Researcher: The starting design is a nanobody against a bacterial SIMPL domain-containing protein.

The target sequence: MRIVTRAALIAALAAVPVAARAEPPVPTLNLSAEGSVTAVPDTATVTLGVVEQAETAGAALEANNAAMRKTFESLEAAGIADRDMATSNFSIEPVTVYPQARDDGTQDPPRVVGYRVSNLVTVKIRDVTQTGGLLDKVVRVGANQVQGIAFGRADEDALLDRARADAMRAAAAKAKIYAEAGGFELVRILSVSESGGAMPYAAPAMMAKRAAEDVPIAAGEQELQVTVNVSWEIRPKP

The starting nanobody: QVQLQESGGGLVQAGGSLRLSCAASGSLSNVQAAGWYRQAPGKQREFVAISVPGTIVYAGSVKGRFTISRDNAKNTVYLQMNSLEPEDTAVYYCNVQLGRNQYWGQGTQVTVSA

The two are predicted to dock like this:
């Protein structure tokens, strides 16, 4: 009487883990280097527009629309293209008063006292020298919001690429100095990582006369800086 | 990283004057824009004065009464406020643009009594 059982062959296939391979540590040189490019800004980006408040949402919106129409007309008359304008914020919100809590910890309910309509547009100004004149024009026709101004370069990506190349050249030069002084050889790059961006440049100050005078800001240089972190495998010289 | 601290606010009678100061923890010599903003209770923050390269822009409600200025040796931005009106009552904020970053102060209260 012959009994054939095949159950034992199936269990062996379920339990084969893939073993991780350990590599021995290699000697490394780890260092960082910076590359930078300076440039005078040639563009500006500004967020501007109109905030209006009224007793009703409809009245606030009507006033906002009228002032924003004039604002857009001024931007167009100043030569700002449609592609350089984008609505960045539009909201209609109740204006609510929250009474203080009483001594017993109770509080009257919040009360709506009006409505606020905000309409903001982000504007790219491709000729930075037009920034002041443009702001003055839109303010005269009813723009009452300007949320700061970001200055930049049209060719920023190309400038950052130059800074990246300079950073890598500086890292290589620094590594060579260490290898020569330390009596080791650079075998290969193990890793490269990047950090950095545009930073204020510490140039000699342009002194403005103190107090009570209207003193426009002079355009300063921007420094675009990149830091690279580079690791090499190294070995002793024979 | 720059920190801004406003000072010089307070209580003043209508028709009076105040000078606000905004002290920076770092150099202002490469500032691309500097400005003053204000926020009255229950209202949105609004600009008061903005200095950009080659131009100073004032809000219509303050033009001719307020003057923005700067002392780079002291790393300080000023707002001279003359002929103050009760409508000027607000918390005043300093703002500067350095590189890609904007920095804001904590604000100083200005109260103008009738």
């Amino acid at each position: 009487m012959r009994i054939v059982t095949r159950a034992a062959l199936i269990a062996a296939l379920a339990a084969v883990p893939v073993a991780a391979r350990a590599e021995p540590p290699v000697p490394t040189l780890n260092l960082s280097a910076e590359g930078s490019v300076t440039a005078v800004p040639d563009t500006a980006t500004v967020t501007l527009g109109v905030v209006e408040q009224a007793e009703t949402a409809g009245a606030a919106l009507e006033a906002n629309n009228a002032a924003m129409r004039k604002t857009f007309e001024s931007l167009e008359a100043a030569g700002i293209a449609d592609r350089d304008m984008a609505t960045s914020n539009f909201s209609i919100e109740p204006v609510t008063v929250y009474p203080q809590a009483r001594d017993d910890g109770t509080q009257d309910p919040p009360r709506v006292v009006g409505y606020r309509v905000s309409n903001l547009v982000t504007v790219k100004i491709r000729d930075v020298t037009q920034t002041g004149g443009l702001l003055d024009k839109v303010v005269r026709v009813g723009a009452n919001q300007v949320q700061g101004i970001a200055f930049g370069r049209a060719d920023e990506d190309a400038l950052l690429d130059r800074a990246r190349a300079d950073a890598m050249r500086a890292a290589a030069a620094k590594a060579k100095i260490y290898a020569e002084a330390g009596g080791f050889e650079l075998v290969r790059i193990l890793s490269v990582s990047e950090s950095g961006g545009a930073m204020p440049y510490a140039a000699p100050a342009m002194m403005a006369k103190r107090a009570a005078e209207d003193v426009p800001i002079a355009a300063g240089e921007q420094e675009l800086q990149v830091t690279v972190n580079v690791s090499w495998e190294i070995r002793p010289k024979p | 990283q720059v920190q801004l601290q406003e000072s010089g606010g307070g209580l003043v009678q209508a028709g009076g004057s105040l000078r606000l100061s905004c002290a920076a923890s770092g150099s202002l010599s490469n500032v691309q824009a500097a400005g003053w903003y204000r926020q009255a209770p229950g209202k949105q923050r609004e600009f008061v004065a903005i200095s950009v390269p080659g131009t100073i822009v004032y809000a219509g409600s303050v033009k001719g009464r307020f003057t923005i200025s700067r002392d780079n040796a002291k790393n300080t931005v000023y707002l001279q406020m003359n002929s103050l009106e009760p409508e000027d009552t607000a918390v005043y904020y300093c703002n500067v643009q350095l590189g890609r970053n904007q920095y804001w102060g904590q604000g100083t209260q200005v109260t103008v009594s009738a």

How does it sit?

Modeller: All structures and binding effects here are computed estimates, untested by experiment. Numbering is sequential along each chain, with no antibody scheme. The binder's CDR2 lies against target Gly132, Leu135, Val146, Phe151 and the stretch from Asp214 to Ala219. Its framework Phe47 covers target Val139, Asn144 and Val146, while CDR1 reaches target Phe151 and Tyr201, and CDR3 meets target Ile149, Glu156 and Pro200. Each variant is compared with the incumbent, the best design so far.

Researcher: What does V52Y do? This CDR2 valine rests on target Phe151.

Modeller: The modelled interface deteriorates sharply, and the variant has no reliable placement. Tyrosine is probably too large for the space beside that ring.

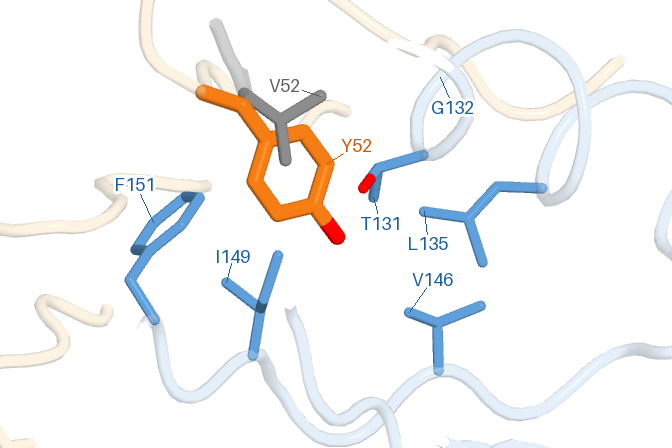
V52Y, with the old side chain gray, the new one orange and target residues, including Leu135 and Phe151, blue. Only one of the repeated predictions is pictured each time, with dashes for its possible hydrogen bonds; the discussion ignores those that don't recur across predictions.

Researcher: And I56R, where the CDR2 isoleucine lies along target Asp214, Val215 and Pro216?

Modeller: It scores far below the incumbent, with no dependable pose. Arginine could in principle pair with the aspartate, but losing the isoleucine's compact nonpolar surface may matter more.

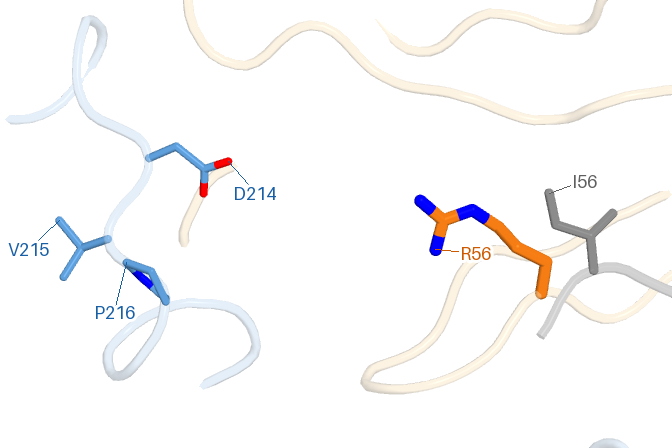
I56R beside target Asp214, Val215 and Pro216.

Researcher: Binder Val57 touches target Leu135, and binder Arg100 forms a salt bridge with target Glu156. What about V57E with R100Y?

Modeller: This is expected to be a much weaker binder, and its position is uncertain. Putting a charge against leucine and removing a salt bridge could each be costly, but their effects cannot be separated.

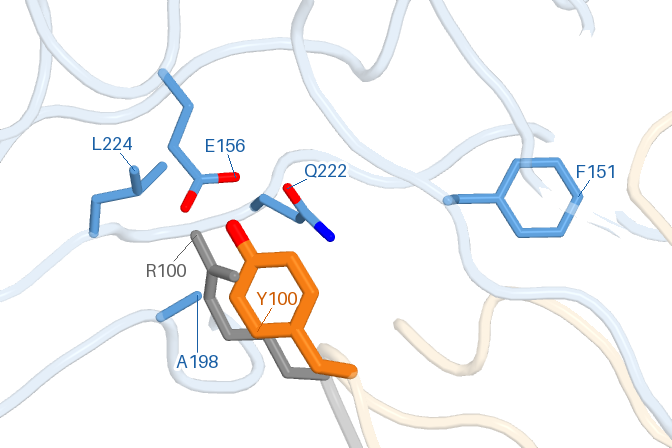
R100Y overlaid on the incumbent's pose, near target Glu156, Gln222 and Leu224.

Researcher: What of S29Y with T55I? Ser29 in CDR1 grazes target Ala203 and Ala205, and Thr55 in CDR2 sits on target Gly132.

Modeller: The pair scores far below the incumbent and finds no convincing fit. Glycine lets a partner come close to the helix, perhaps too close for isoleucine, though the bulky tyrosine could equally be responsible.

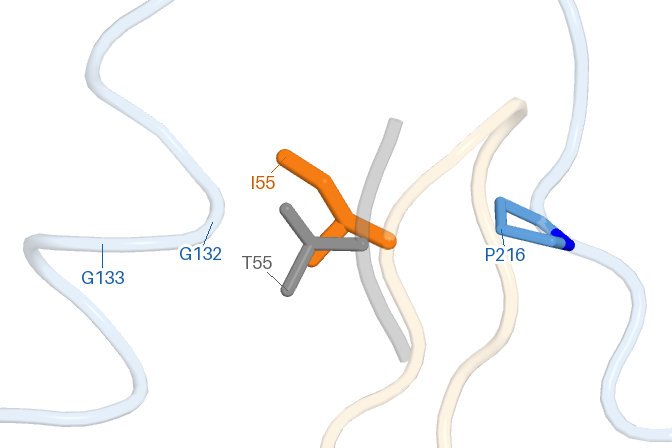
T55I overlaid on the incumbent's pose, near target Gly132, Gly133 and Pro216.

Researcher: Gln102 in CDR3 brushes target Gln147, Gly148 and Ile149. How does Q102W fare?

Modeller: The modelled interface deteriorates greatly, leaving no trustworthy contacts to inspect. A light contact need not mean spare room, and a rigid indole may not fit against this strand.

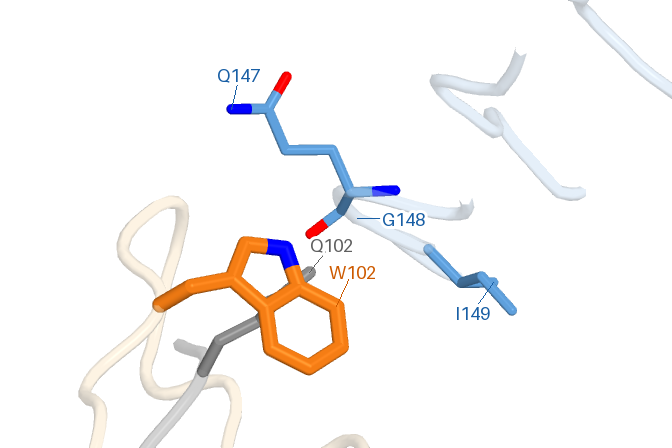
Q102W beside target Gln147, Gly148 and Ile149.

Researcher: In CDR1, Asn30 touches target Tyr201 and hydrogen-bonds to its backbone, while Val31 skims target Ile217 and Ala218. What happens with N30L and V31R?

Modeller: The variant is expected to bind much more weakly, and no clear pose emerges. Leucine's side chain cannot make that hydrogen bond, and arginine brings bulk and charge to nonpolar neighbours. Either could explain it.

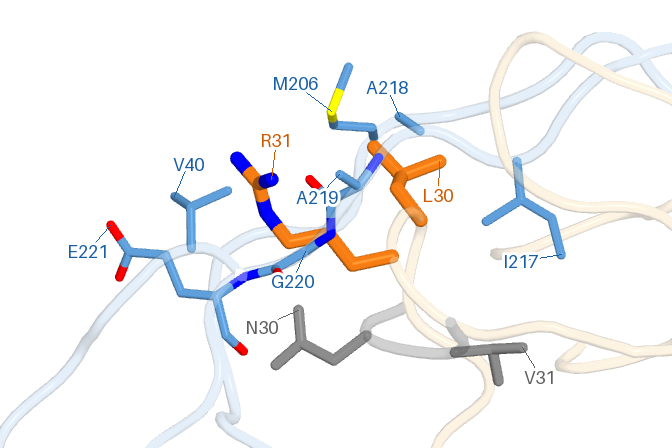
N30L and V31R overlaid on the incumbent's pose, near target Met206, Ile217 and Ala218.

Researcher: And V57H with Y58W? Binder Val57 meets target Leu135, and binder Tyr58 hydrogen-bonds to target Asp214.

Modeller: Together they score far below the incumbent, with the docking unresolved. Histidine may be too polar for the leucine contact, or the larger tryptophan, which lacks tyrosine's hydroxyl, may be at fault.

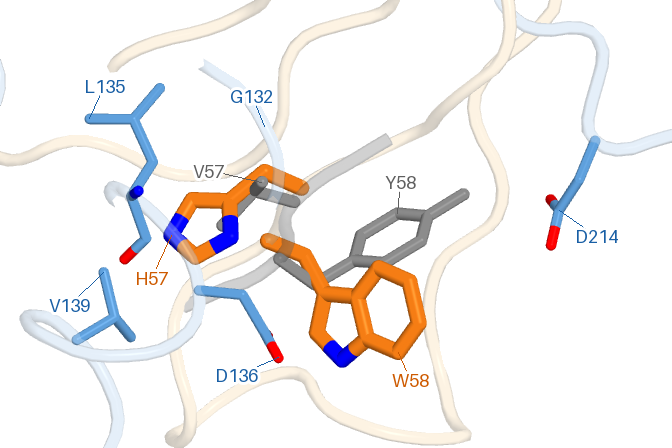
V57H and Y58W overlaid on the incumbent's pose, near target Leu135, Val139 and Asp214.

Researcher: What about I50D with Q102N? Binder Ile50 leans on target Val146, and binder Gln102 has its light contact with target Gln147 through Ile149.

Modeller: The modelled interface deteriorates severely, and the binder has no settled position. Burying aspartate against valine is a plausible cause, although shortening the glutamine may contribute.

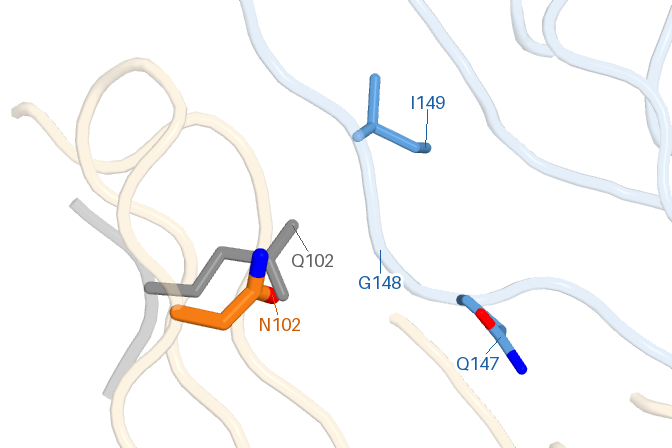
Q102N overlaid on the incumbent's pose, near target Gln147, Gly148 and Ile149.

Researcher: Gln32 in CDR1 lies against target Phe151. What does Q32I give?

Modeller: It scores below the incumbent, a smaller drop than the earlier ones, though its pose is also unreliable. Isoleucine might seem to suit an aromatic neighbour, but this site may need glutamine's reach or polar tip.

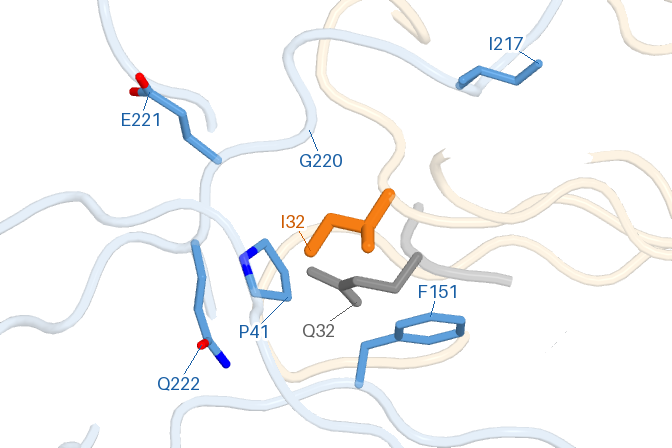
Q32I among target Pro41, Phe151 and Gly220.

Researcher: And N101S? That CDR3 asparagine has no consistent contact with the target.

Modeller: The modelled interface improves, and this variant becomes the incumbent. Ser101 only grazes target Pro200, but other contacts change. Binder Gln32 gains contact with target Pro41 and a hydrogen bond to the backbone of target Gly220, and binder Ala33 settles on target Phe151 as binder Val52 eases off it. Serine's own contact hardly explains the gain, so the effect may be indirect, through the shape of the loop.

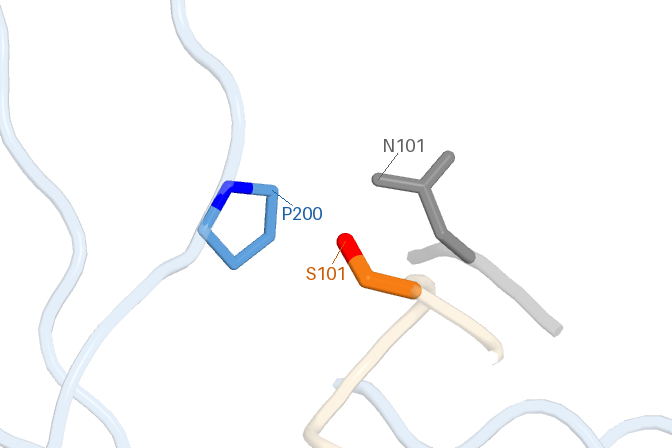
N101S near target Pro200.

Researcher: With Ser101 carried forward, binder Val57 touches target Leu135 and Asp136. What does V57W do?

Modeller: A much weaker binder is expected, with no credible placement. Tryptophan probably crowds the helix. The glutamate and histidine variants, though each carries a second swap, are also consistent with a preference for something small and nonpolar here.

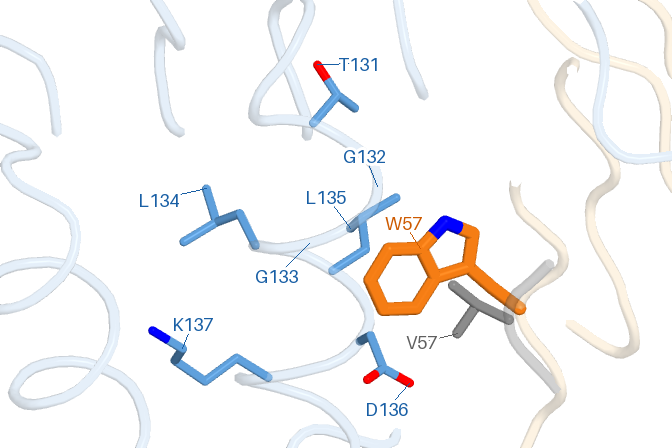
V57W overlaid on the incumbent's pose, near target Gly132, Leu135 and Asp136.

Researcher: How about V52A with Q102P? Binder Val52 now lightly touches several target residues, including Leu135, Ile149 and Phe151, and binder Gln102 still skims target Gln147 through Ile149.

Modeller: The variant scores far below the incumbent and cannot be placed with confidence. Alanine may leave a hollow where tyrosine seems too big, while proline could distort the CDR3 backbone.

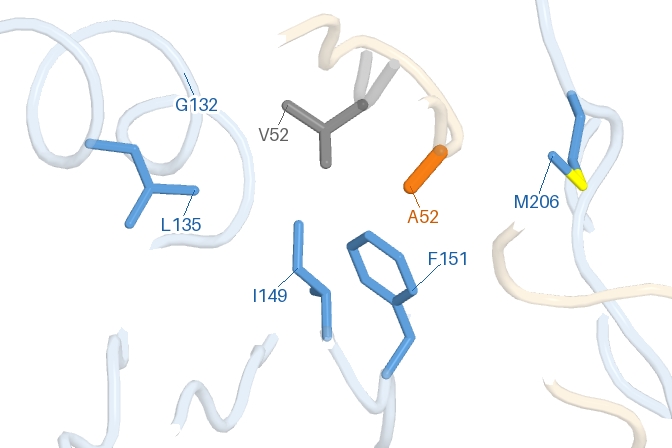
V52A among target Leu135, Ile149 and Phe151.

Researcher: Gly54 in CDR2 shares a backbone-to-backbone hydrogen bond with target Ile217. What comes of G54S?

Modeller: The modelled interface deteriorates. Ser54 keeps that bond, but binder Gln32 loses its own to target Gly220. Glycine allows backbone angles that serine finds less comfortable, so strain may be passed along to the neighbouring loop.

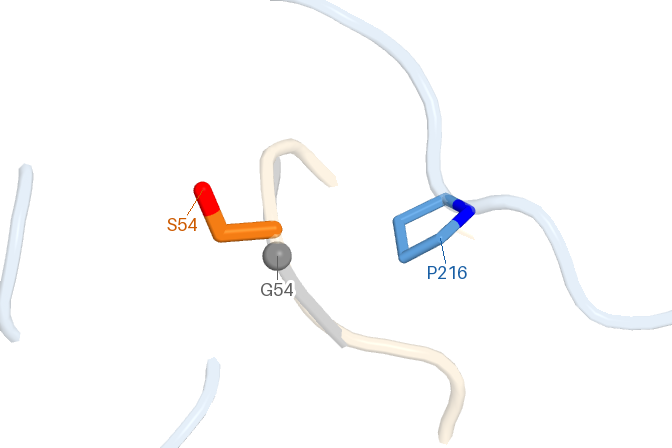
G54S beside target Pro216.

Researcher: What about P53S with Q97I? Pro53 in CDR2 rests on target Phe151 and Ala219. Gln97 in CDR3 now contacts target Ile149 and Phe151 and hydrogen-bonds to the backbone of that isoleucine.

Modeller: This is expected to be a stronger binder, and both swaps join the incumbent. The pose shifts: Ser53 meets target Thr129, and Ile97 lies on target Ile149 and Phe151 without the hydrogen bond. Binder Val52 now presses on target Thr131 and Phe151. Meanwhile, target Ile217 loses its contact with binder Val31 and its hydrogen bonds with binder Ser51 and Gly54. Isoleucine plausibly suits the nonpolar strand surface, and serine may let CDR2 relax toward the helix, but neither swap can be credited alone.

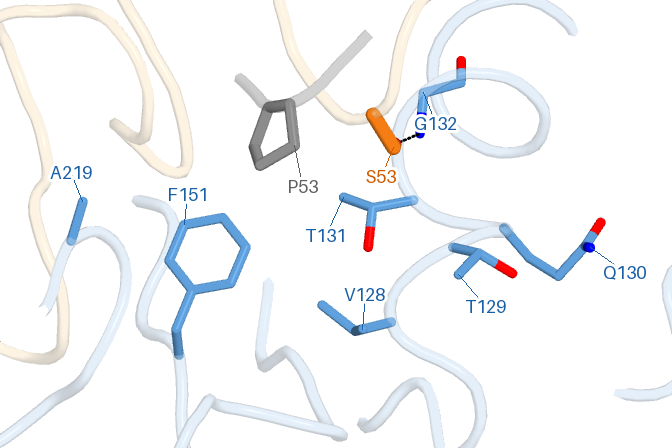
P53S with target Thr129, Phe151 and Ala219.

Researcher: In this pose, binder Tyr58 only brushes target Val139. And Y58K?

Modeller: It scores far below the incumbent. Lys58 finds no lasting partner, the binder moves again, and its Gln32 comes off target Pro41. So slight an original contact does not explain the size of the drop.

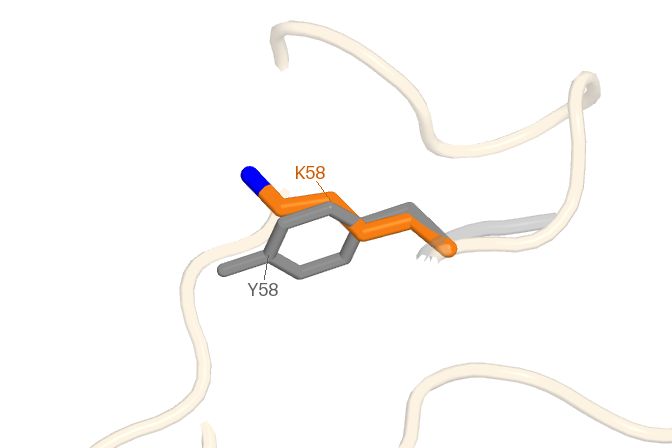
Y58K, with the old binder overlaid on the new pose and no target residue close enough to draw.

Researcher: Binder Ala33 sits on target Phe151, and binder Gly99 just reaches target Pro41, Phe151 and Gln222. What do A33L and G99D do together?

Modeller: The modelled interface deteriorates markedly, with no dependable arrangement of the two chains. Both swaps enlarge very small residues near the same ring, so crowding is likely, and the added charge may hurt too.

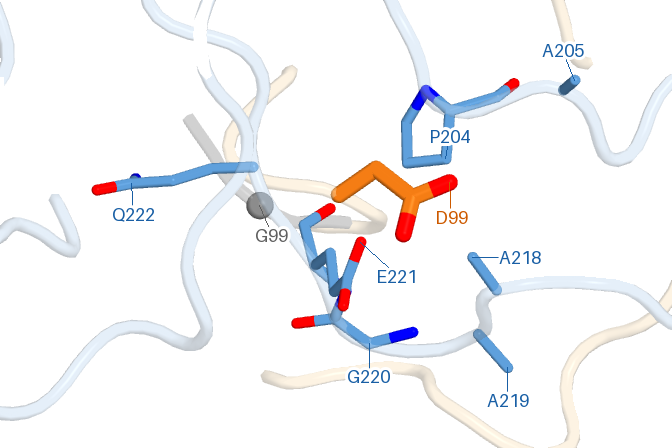
G99D overlaid on the incumbent's pose, near target Gly220, Glu221 and Gln222.

Researcher: And S27I with A33E? Binder Ser27 has no regular target partner, while binder Ala33 rests on target Phe151.

Modeller: The variant is expected to be a far weaker binder, and its pose is undetermined. Glutamate puts bulk and charge against the ring, which makes it the likelier cause, though the other swap cannot be excluded.

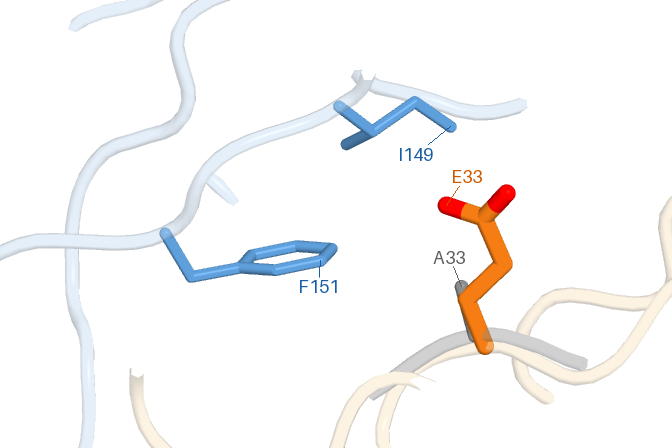
A33E overlaid on the incumbent's pose, near target Ile149 and Phe151.

Researcher: Which design comes out best overall?

Modeller: The one carrying P53S, Q97I and N101S. It scores far above the start, and its interface is predicted with moderate confidence.

Its sequence: QVQLQESGGGLVQAGGSLRLSCAASGSLSNVQAAGWYRQAPGKQREFVAISVSGTIVYAGSVKGRFTISRDNAKNTVYLQMNSLEPEDTAVYYCNVILGRSQYWGQGTQVTVSA

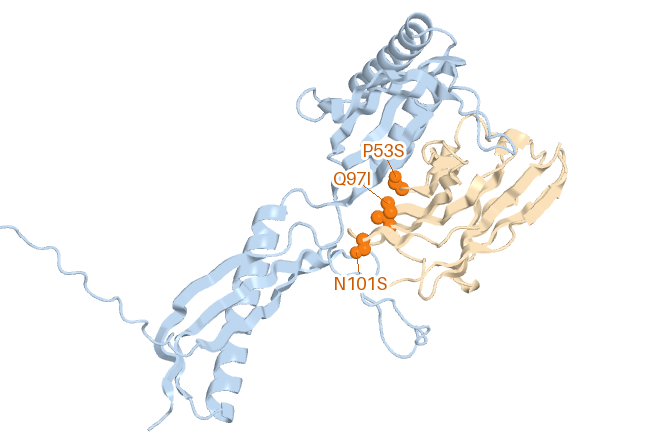
The final complex, with the target pale blue, the binder pale orange and side chains that differ from the start as orange spheres.

Researcher: What does this target want from a binder?

Modeller: The predictions favor close nonpolar packing on the target's strands. Binder Phe47 and Ile50 cover target Val146, while binder Ala33, Val52 and Ile97 gather around target Phe151, with Ile97 also on target Ile149. Along the target's helical surface from Thr129 to Val139, they favor modest side chains: binder Ser53, Thr55 and Val57.

Polar contacts complete the site. Binder Gln32 and Gln102 hydrogen-bond to the backbones of target Gly220 and Ile149 respectively, and binder Arg100 pairs with target Glu156. Within the binder's loops, glycine is favored over serine at 54, and serine over asparagine at 101.

The predictions argue against large aromatics at binder positions 52, 57 and 102, isoleucine at 32, and positive charges in place of Ile56 or Tyr58. Acidic residues facing nonpolar surface at 33, 50 or 57, and extra bulk at 33 or 99, also look unfavorable, though that evidence comes only from paired swaps.